# Side-chain swaps in a minibinder against a DUF86 domain-containing protein

The target was a DUF86 domain-containing protein.

Target sequence: MPISQKLIFRKINFILRDMQRLKPISLLSYNDYRKNYDNEVLSERYLERILMRVIDINYHLLIESNYASPKDYFESFTRLSSDLRIFSYDFGRRIARFSGLRNRLAHEYDEIDENKICKEVKNIFKELPQYLRAVEKFINKSQKQKKLIQ

Starting binder sequence: NLSKKEEKELNYSFEAFLFFHQLRKLLAEGGSAEEYEKLVKKTAEKLDAEDLEELIKEVNEFIKENPEYKEELEFVKKLLEEAKKEKKQ

In silico complex, binder last:
């Protein structure tokens, strides 16, 4: 569907804008990170925004590919591997751990360890570019296939 | 604490994806030569010569996957090669 590809590309663009703002924080050692309280507040805010949009993309891809809505956020990641084969099974299980992070950021602010958030910022830059690359490749392949059929 | 190697790998991973995302946008919209030059300049400011060499390898693979854009992508590749040379002074 033409609308879904444009929507997904727009969501990716917003993710990238938030990652650009988060990038300076991702490069800090933990000792430097904790010297400025704003690093923690901004990291939690940007992580939550990024992960919300990533999960939105997961749901959109599954539903637009004629699969049932995922049961939960964890399944939304793993079914990109099992149903859509956008990336490997091992990567899909690894990146599905971000579903737990998203839930804790939304519901458990007071219980999140500052050192853990600093590490999760770095994990985003380690893992998310691979996720985004696979999603873009998938939607571009689907677009070419639709043009050939139509 | 991240090592310098890990920081470099994180930086490349993000900057390479950002580059291809913006490149796909320009290709889809019919970007001008000036727009491709600006994209390459912004990317090259963030990468050293070694990382630019890796990015050029990825552009070669991207050409194979997107032959309809070969002329534009060869131009982009030429610009990346030039930026890499400037880094090796």
């Amino acid at each position: 569907m033409p609308i879904s590809q444009k929507l997904i590309f727009r969501k990716i663009n917003f993710i990238l804008r938030d990652m650009q703002r988060l990038k300076p924080i991702s490069l800090l050692s933990y000792n430097d990170y904790r010297k400025n309280y704003d690093n923690e507040v901004l990291s939690e805010r940007y992580l939550e925004r990024i992960l919300m949009r990533v999960i939105d993309i997961n749901y959109h891809l599954l539903i637009e590919s004629n699969y049932a809505s995922p049961k939960d956020y964890f399944e939304s990641f793993t079914r990109l591997s099992s149903d859509l084969r956008i990336f490997s099974y091992d990567f899909g299980r690894r990146i599905a751990r971000f579903s737990g992070l998203r839930n804790r950021l939304a519901h458990e602010y007071d219980e999140i360890d500052e050192n853990k958030i600093c590490k999760e910022v770095k994990n985003i830059f380690k893992e998310l570019p691979q996720y985004l690359r696979a999603v873009e490749k998938f939607i571009n392949k689907s677009q070419k296939q639709k043009k050939l059929i139509q | 604490n991240l090592s310098k190697k890990e920081e470099k790998e994180l930086n490349y991973s993000f900057e390479a994806f950002l580059f291809f995302h913006q490149l796909r946008k320009l290709l889809a919209e019919g970007g001008s030569a000036e727009e491709y030059e600006k994209l390459v300049k912004k990317t090259a400011e963030k990468l050293d010569a070694e990382d630019l060499e890796e990015l050029i390898k990825e552009v070669n693979e991207f050409i194979k996957e997107n032959p309809e854009y070969k002329e534009e992508l060869e131009f982009v590749k030429k610009l990346l090669e030039e930026a890499k040379k400037e880094k090796k002074q």

Every structure and binding effect described here was computed, not measured.

## S13Y/F14M

The starting binder served as the first template. On its first helix, Ser13 grazed the target's Phe125 and Pro129, while Phe14 lay against Met19, Gln20, Lys23 and Phe125. With S13Y/F14M, computed binding went down sharply, and the template was kept. The variant could not be placed reliably on the target. Crowding by tyrosine or loss of the flat ring at position 14 could each have been responsible.

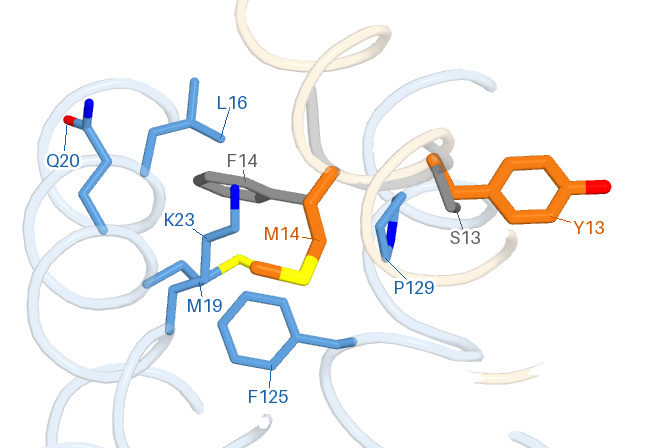
S13Y/F14M laid onto the template's pose near target Met19, Lys23, Phe125 and Pro129, with old side chains in gray, new ones in orange and target residues in blue. Dashes in these pictures mark polar contacts in a single prediction; the text follows the consensus of the predictions, so the two can differ.

## E68D

E68D shortened an acidic loop residue of the binder that had no lasting contact with the target. The swap was predicted to be tolerated, without gain, and was not carried forward. Asp68 made no stable contact either, which probably explains why its shorter reach mattered little.

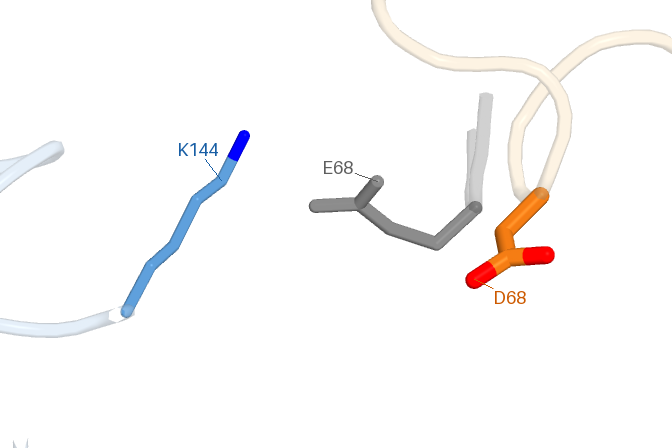
E68D shown with target Lys144.

## K25R/E58R

Binder Lys25 brushed the target's Phe9, and Glu58, on the third helix, formed a salt bridge with target Arg133. K25R/E58R left computed binding about level, so the template stood. Arg25 rested more fully on Phe9, whereas Arg58 brought a positive charge near that of Arg133. A gain and a loss may have cancelled, or both may have been small.

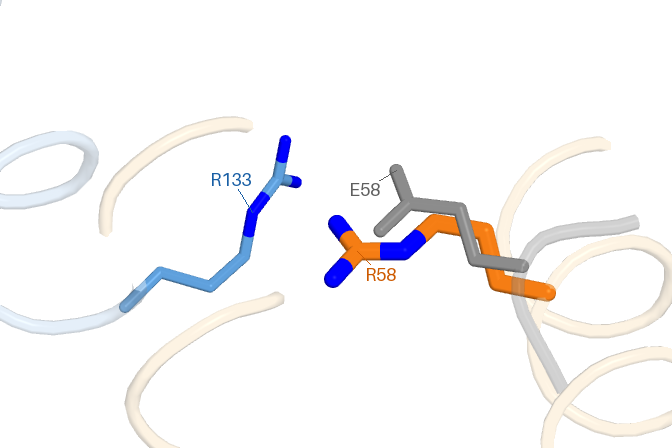
E58R beside target Arg133.

## E58K

E58K, made alone, reversed the charge of the binder glutamate that paired with target Arg133. By the model, this variant was about as likely to bind as the template, which was retained. Lys58 found no regular partner on the target. The salt bridge therefore seemed to contribute little, as is common where water competes for both charges.

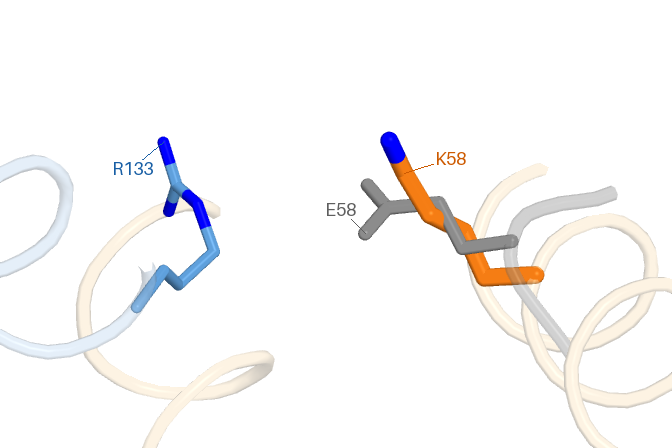
E58K beside target Arg133.

## H21N

His21, on the binder's first helix, nestled against target Phe9, Ile12 and Leu16 and formed a hydrogen bond with Glu136. H21N was strongly disfavored by the calculation and was dropped. No dependable bound arrangement emerged. Asparagine can donate a hydrogen bond, but it is shorter and lacks a ring, so it probably could not both reach the carboxylate and cover the nonpolar patch.

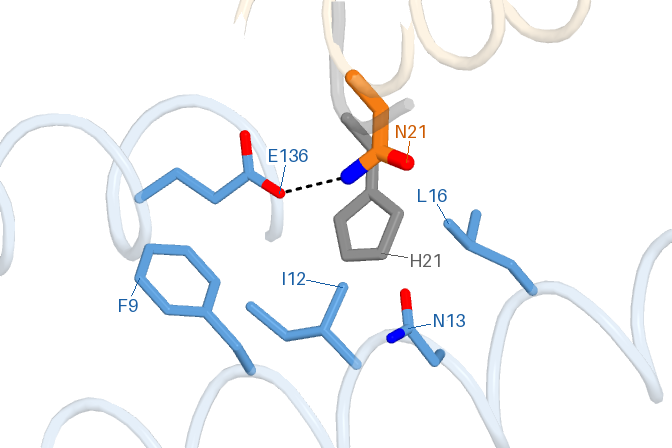
H21N among target Phe9, Ile12, Leu16 and Glu136.

## N1I/H21M

N1I/H21M replaced the same histidine along with the binder's first residue, which had hydrogen-bonded to the backbone of target Tyr30. The variant was expected to be a much weaker binder and was set aside. Its position on the target was uncertain. Methionine offers nonpolar surface but no donor for target Glu136, a plausible cause, although the effect of Ile1 could not be separated.

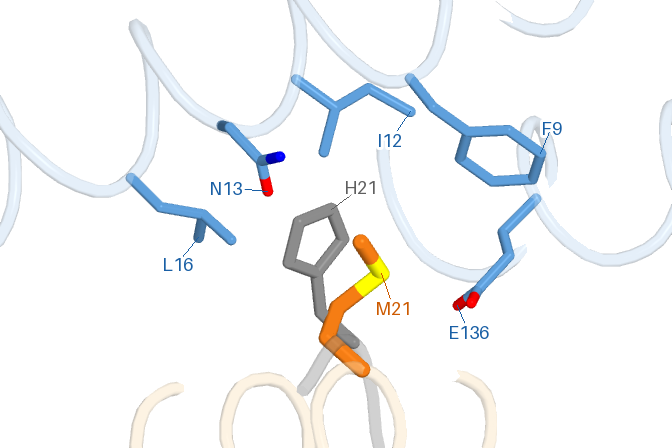
H21M among target Phe9, Ile12, Leu16 and Glu136.

## N1H

N1H altered only the binder's terminal asparagine, the partner of the target's Tyr30 backbone. The calculation was indifferent to the swap, and the template remained. His1 held no persistent contact, suggesting that the hydrogen bond was dispensable. Chain ends are often mobile, and fixing one in place can cost about as much as the bond returns.

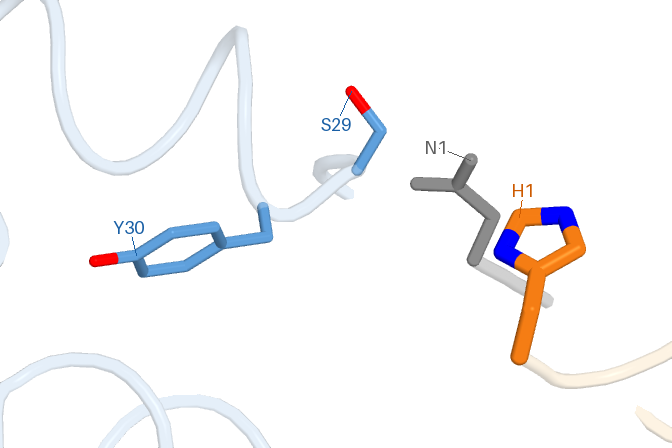
N1H near target Ser29 and Tyr30.

## L10V/E15K

On the binder's first helix, Leu10 leaned on target Phe125 and Lys126, and Glu15 formed a salt bridge with target Lys23. L10V/E15K made the design less likely to bind, by the model, and was not kept. The new contacts could not be assigned with confidence. Valine may have fallen short of Phe125, Lys15 may have been repelled by Lys23, or both.

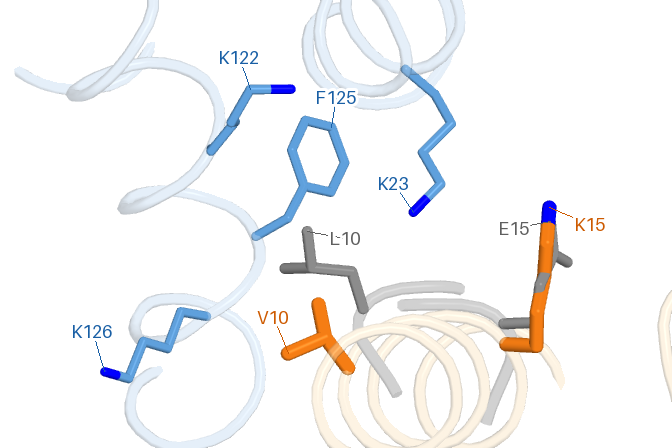
L10V/E15K with target Lys23, Lys122, Phe125 and Lys126.

## H21V

H21V put a small branched side chain in place of the binder ring that spanned target Phe9, Ile12, Leu16 and Glu136. It was predicted to be severely damaging, and His21 stayed. No trustworthy complex was obtained. Taken with the asparagine and methionine variants, this suggested that the site required histidine's combination of a flat face and a hydrogen-bonding edge.

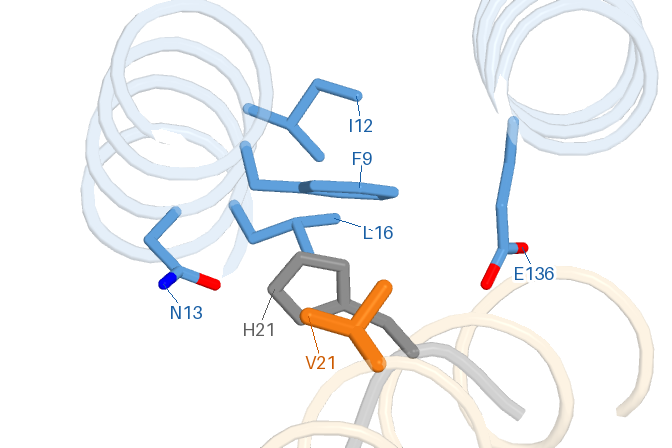
H21V among target Phe9, Ile12, Leu16 and Glu136.

## N1Q/L10M

N1Q/L10M lengthened two binder side chains: Asn1, bonded to the backbone of target Tyr30, and Leu10, seated against target Phe125 and Lys126. Computed binding went up sharply, and this variant became the template. Gln1 had no regular partner, while Met10 preserved leucine's contacts and extended to target Lys122. The longer, unbranched chain probably fitted better along the aromatic ring and the hydrocarbon stems of the lysines, although this pair alone could not assign the credit.

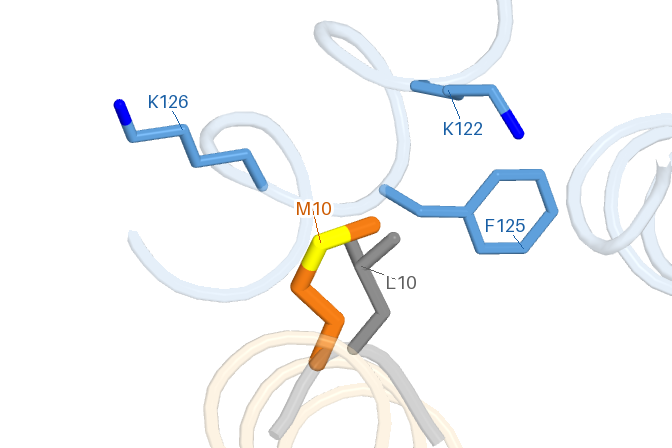
L10M against target Lys122, Phe125 and Lys126.

## S13W/F14L

In the new template, Ser13 rested on target Pro129, and Phe14 met target Leu16, Met19, Gln20, Lys23 and Phe125. The calculation heavily disfavored S13W/F14L, which was discarded. It gave no reliable binding geometry. Like S13Y/F14M, it added bulk at position 13 while removing the ring at 14, so either a clash or an underfilled pocket remained possible.

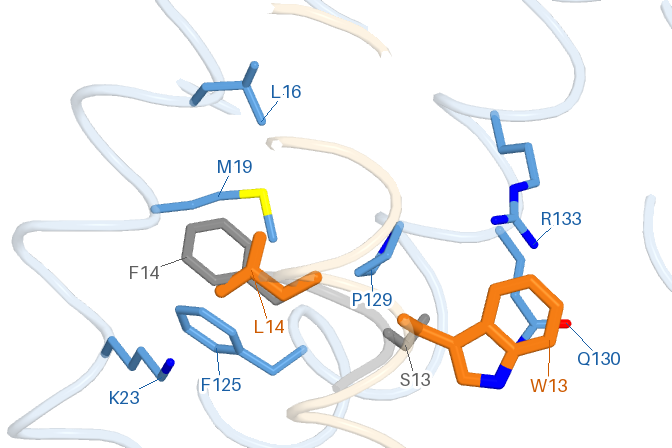
S13W/F14L with target Leu16, Met19, Lys23, Phe125 and Pro129.

## Q1N

Q1N restored the binder's original first residue in place of a glutamine with no settled contact. Computed binding hardly moved, and the template kept Gln1. Asn1 only skimmed target Ser29 and Tyr30. Because this variant differed from the starting binder by L10M alone, it tied the earlier predicted gain to the methionine.

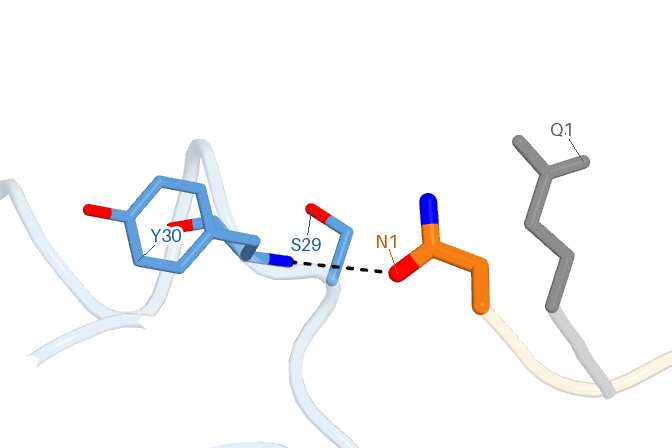
Q1N near target Ser29 and Tyr30.

## Q22N

Gln22, on the binder's first helix, did not consistently touch the target. Shortening it through Q22N was predicted to be neutral, and the swap was not adopted. Asn22 likewise stayed out of the interface. Its neighbor His21 gained a hydrogen bond to target Asn13, showing that an extra bond in a model need not improve predicted binding.

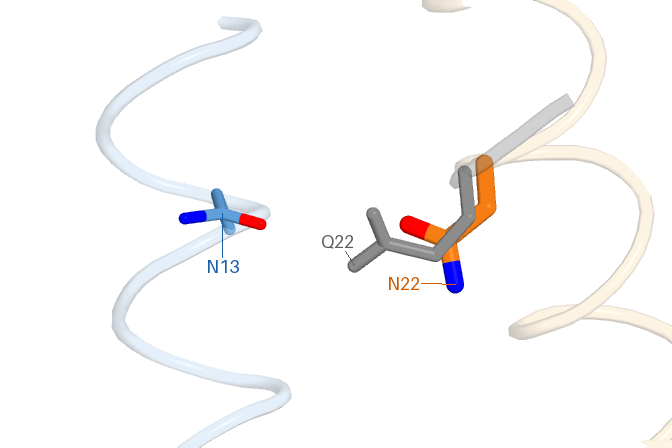
Q22N shown with target Asn13.

## L18V

L18V trimmed a residue of the binder's first helix that lay against target Leu16 and Gln20. The variant was expected to be a stronger binder and became the template, now carrying N1Q/L10M/L18V. Val18 still touched Leu16 but no longer reached Gln20. The contacts did not explain the gain, though a shorter side chain may have let the helix settle more easily.

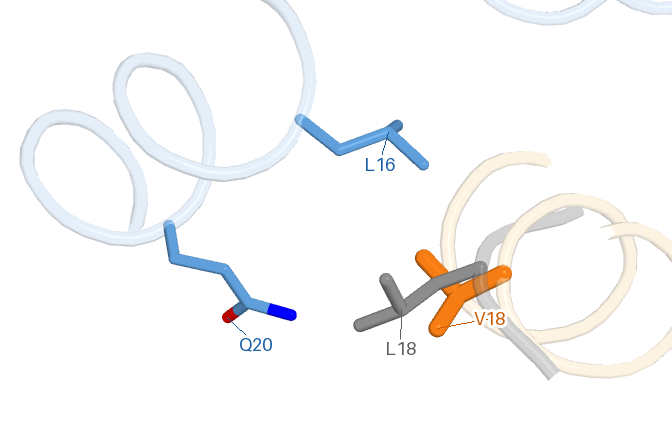
L18V beside target Leu16 and Gln20.

## F14Y/E65I

Binder Phe14 sat among target Met19, Gln20, Lys23 and Phe125. Glu65, on the binder's third helix, formed a salt bridge with target Lys137 and a backbone hydrogen bond to Lys144. F14Y/E65I was predicted to be damaging, and the template was unchanged.

Tyr14 lost touch with Gln20 but retained its other neighbors. Ile65 kept the backbone bond and forfeited the salt bridge, and binder Asn66 lost its hydrogen bond to Lys144. The cost could have come from accommodating the new hydroxyl or from loosening these polar links.

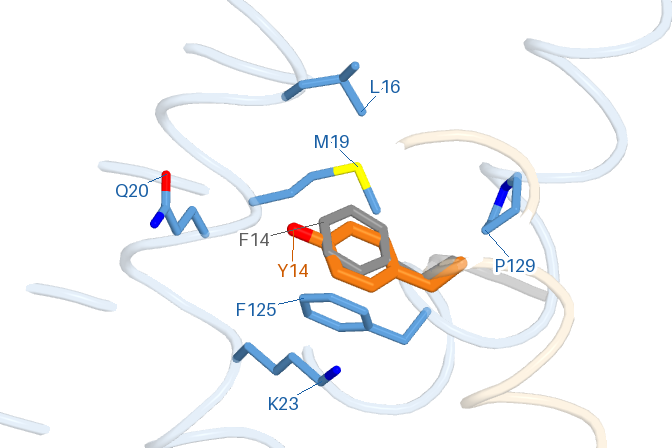
F14Y among target Met19, Gln20, Lys23 and Phe125.

## S13G/F14D

S13G/F14D removed the binder side chain resting on target Pro129 and put an acid in place of the ring facing target Met19 and Phe125. By the model, the variant was far less likely to bind, and it was abandoned. No convincing docked structure was found. A carboxylate would be costly to bury on this largely nonpolar surface, and glycine tends to destabilize helices, so both swaps may have contributed.

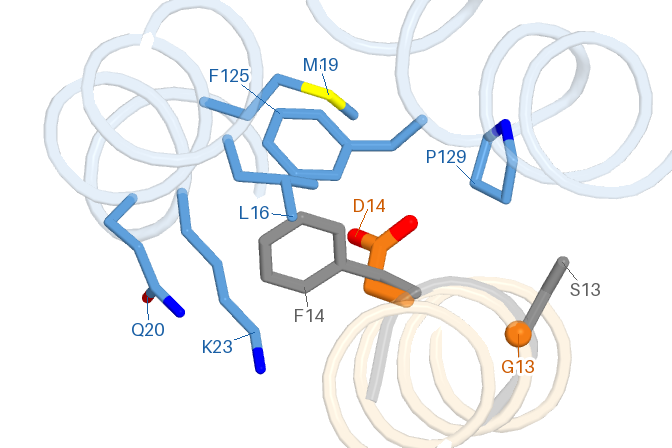
S13G/F14D laid onto the template's pose near target Met19, Lys23, Phe125 and Pro129.

## F17H

Phe17, on the binder's first helix, pressed against target Ile12, Leu16, Leu132, Arg133 and Glu136. With F17H, computed binding fell steeply, and the template was retained. The model could not locate this variant securely on the target. Histidine preserved much of the bulk but probably brought polar nitrogens against aliphatic side chains that could not hydrogen-bond with them.

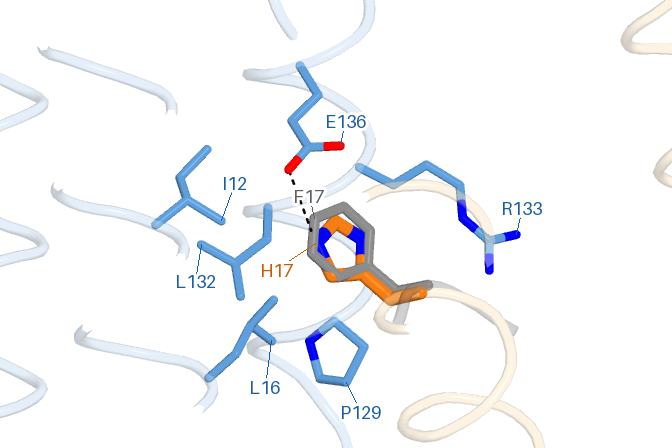
F17H among target Ile12, Leu16, Leu132, Arg133 and Glu136.

## F17A

F17A cut the same binder residue back to a methyl group, removing the ring that had reached target Ile12, Leu16 and Leu132. The swap was strongly favored by the calculation and entered the template.

Ala17 touched target Pro129 and Arg133. Elsewhere, binder Phe14 gained contact with target Leu16, Phe20 with target Arg133, and Arg24 lay against target Glu136, while Val18 parted from Leu16. The phenyl ring may have propped the helices apart despite its many neighbors. On that reading, histidine kept the obstruction and added a polar penalty, whereas alanine let the surrounding residues seat more closely.

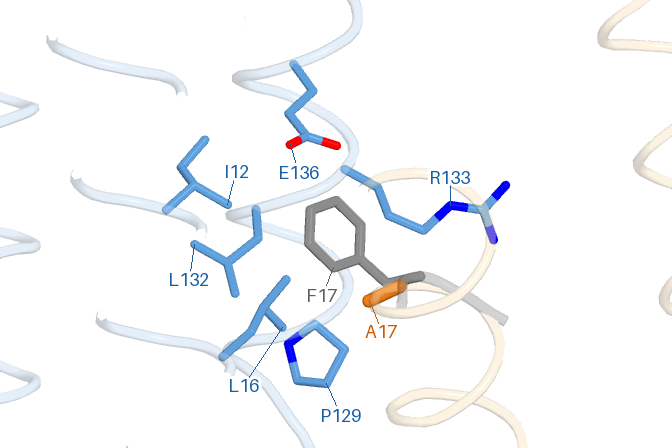
F17A among target Ile12, Leu16, Pro129, Leu132 and Arg133.

## N1Q/L10M/F17A/L18V

The best design overall combined N1Q/L10M/F17A/L18V. It was expected to be a much stronger binder than the starting sequence, and its interface was modelled with confidence.

Final binder sequence: QLSKKEEKEMNYSFEAAVFFHQLRKLLAEGGSAEEYEKLVKKTAEKLDAEDLEELIKEVNEFIKENPEYKEELEFVKKLLEEAKKEKKQ

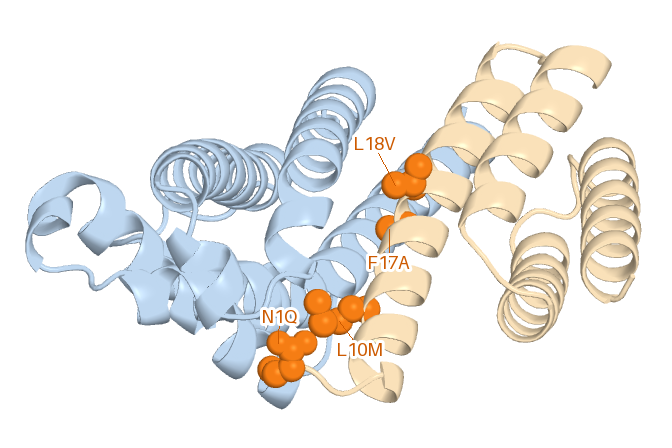
The whole final complex, with the target in pale blue, the binder in pale orange and the side chains of N1Q/L10M/F17A/L18V as orange spheres.

## What the target asked of a binder

The predictions favored an interface carried by the binder's first helix, with side chains matched in size to the target surface. Position 10 did best with a long, flexible methionine against target Lys122, Phe125 and Lys126. Position 21 called for histidine, covering target Phe9, Ile12 and Leu16 while hydrogen-bonding to Glu136 and, in the final design, Asn13. Serine at 13 and phenylalanine at 14 were preferred opposite target Pro129, Met19 and Phe125, although neither was varied alone. Between these anchors, smaller nonpolar residues were favored: alanine at 17 and, less strongly, valine at 18.

Binder positions 1, 22, 25, 58 and 68 tolerated the swaps tried. The salt bridges from binder Glu15 to target Lys23 and from Glu65 to target Lys137 persisted in the best design, but their separate worth was not established. The calculations argued against replacing His21, disturbing Ser13 and Phe14 together, or placing a ring, especially a polar one, at position 17.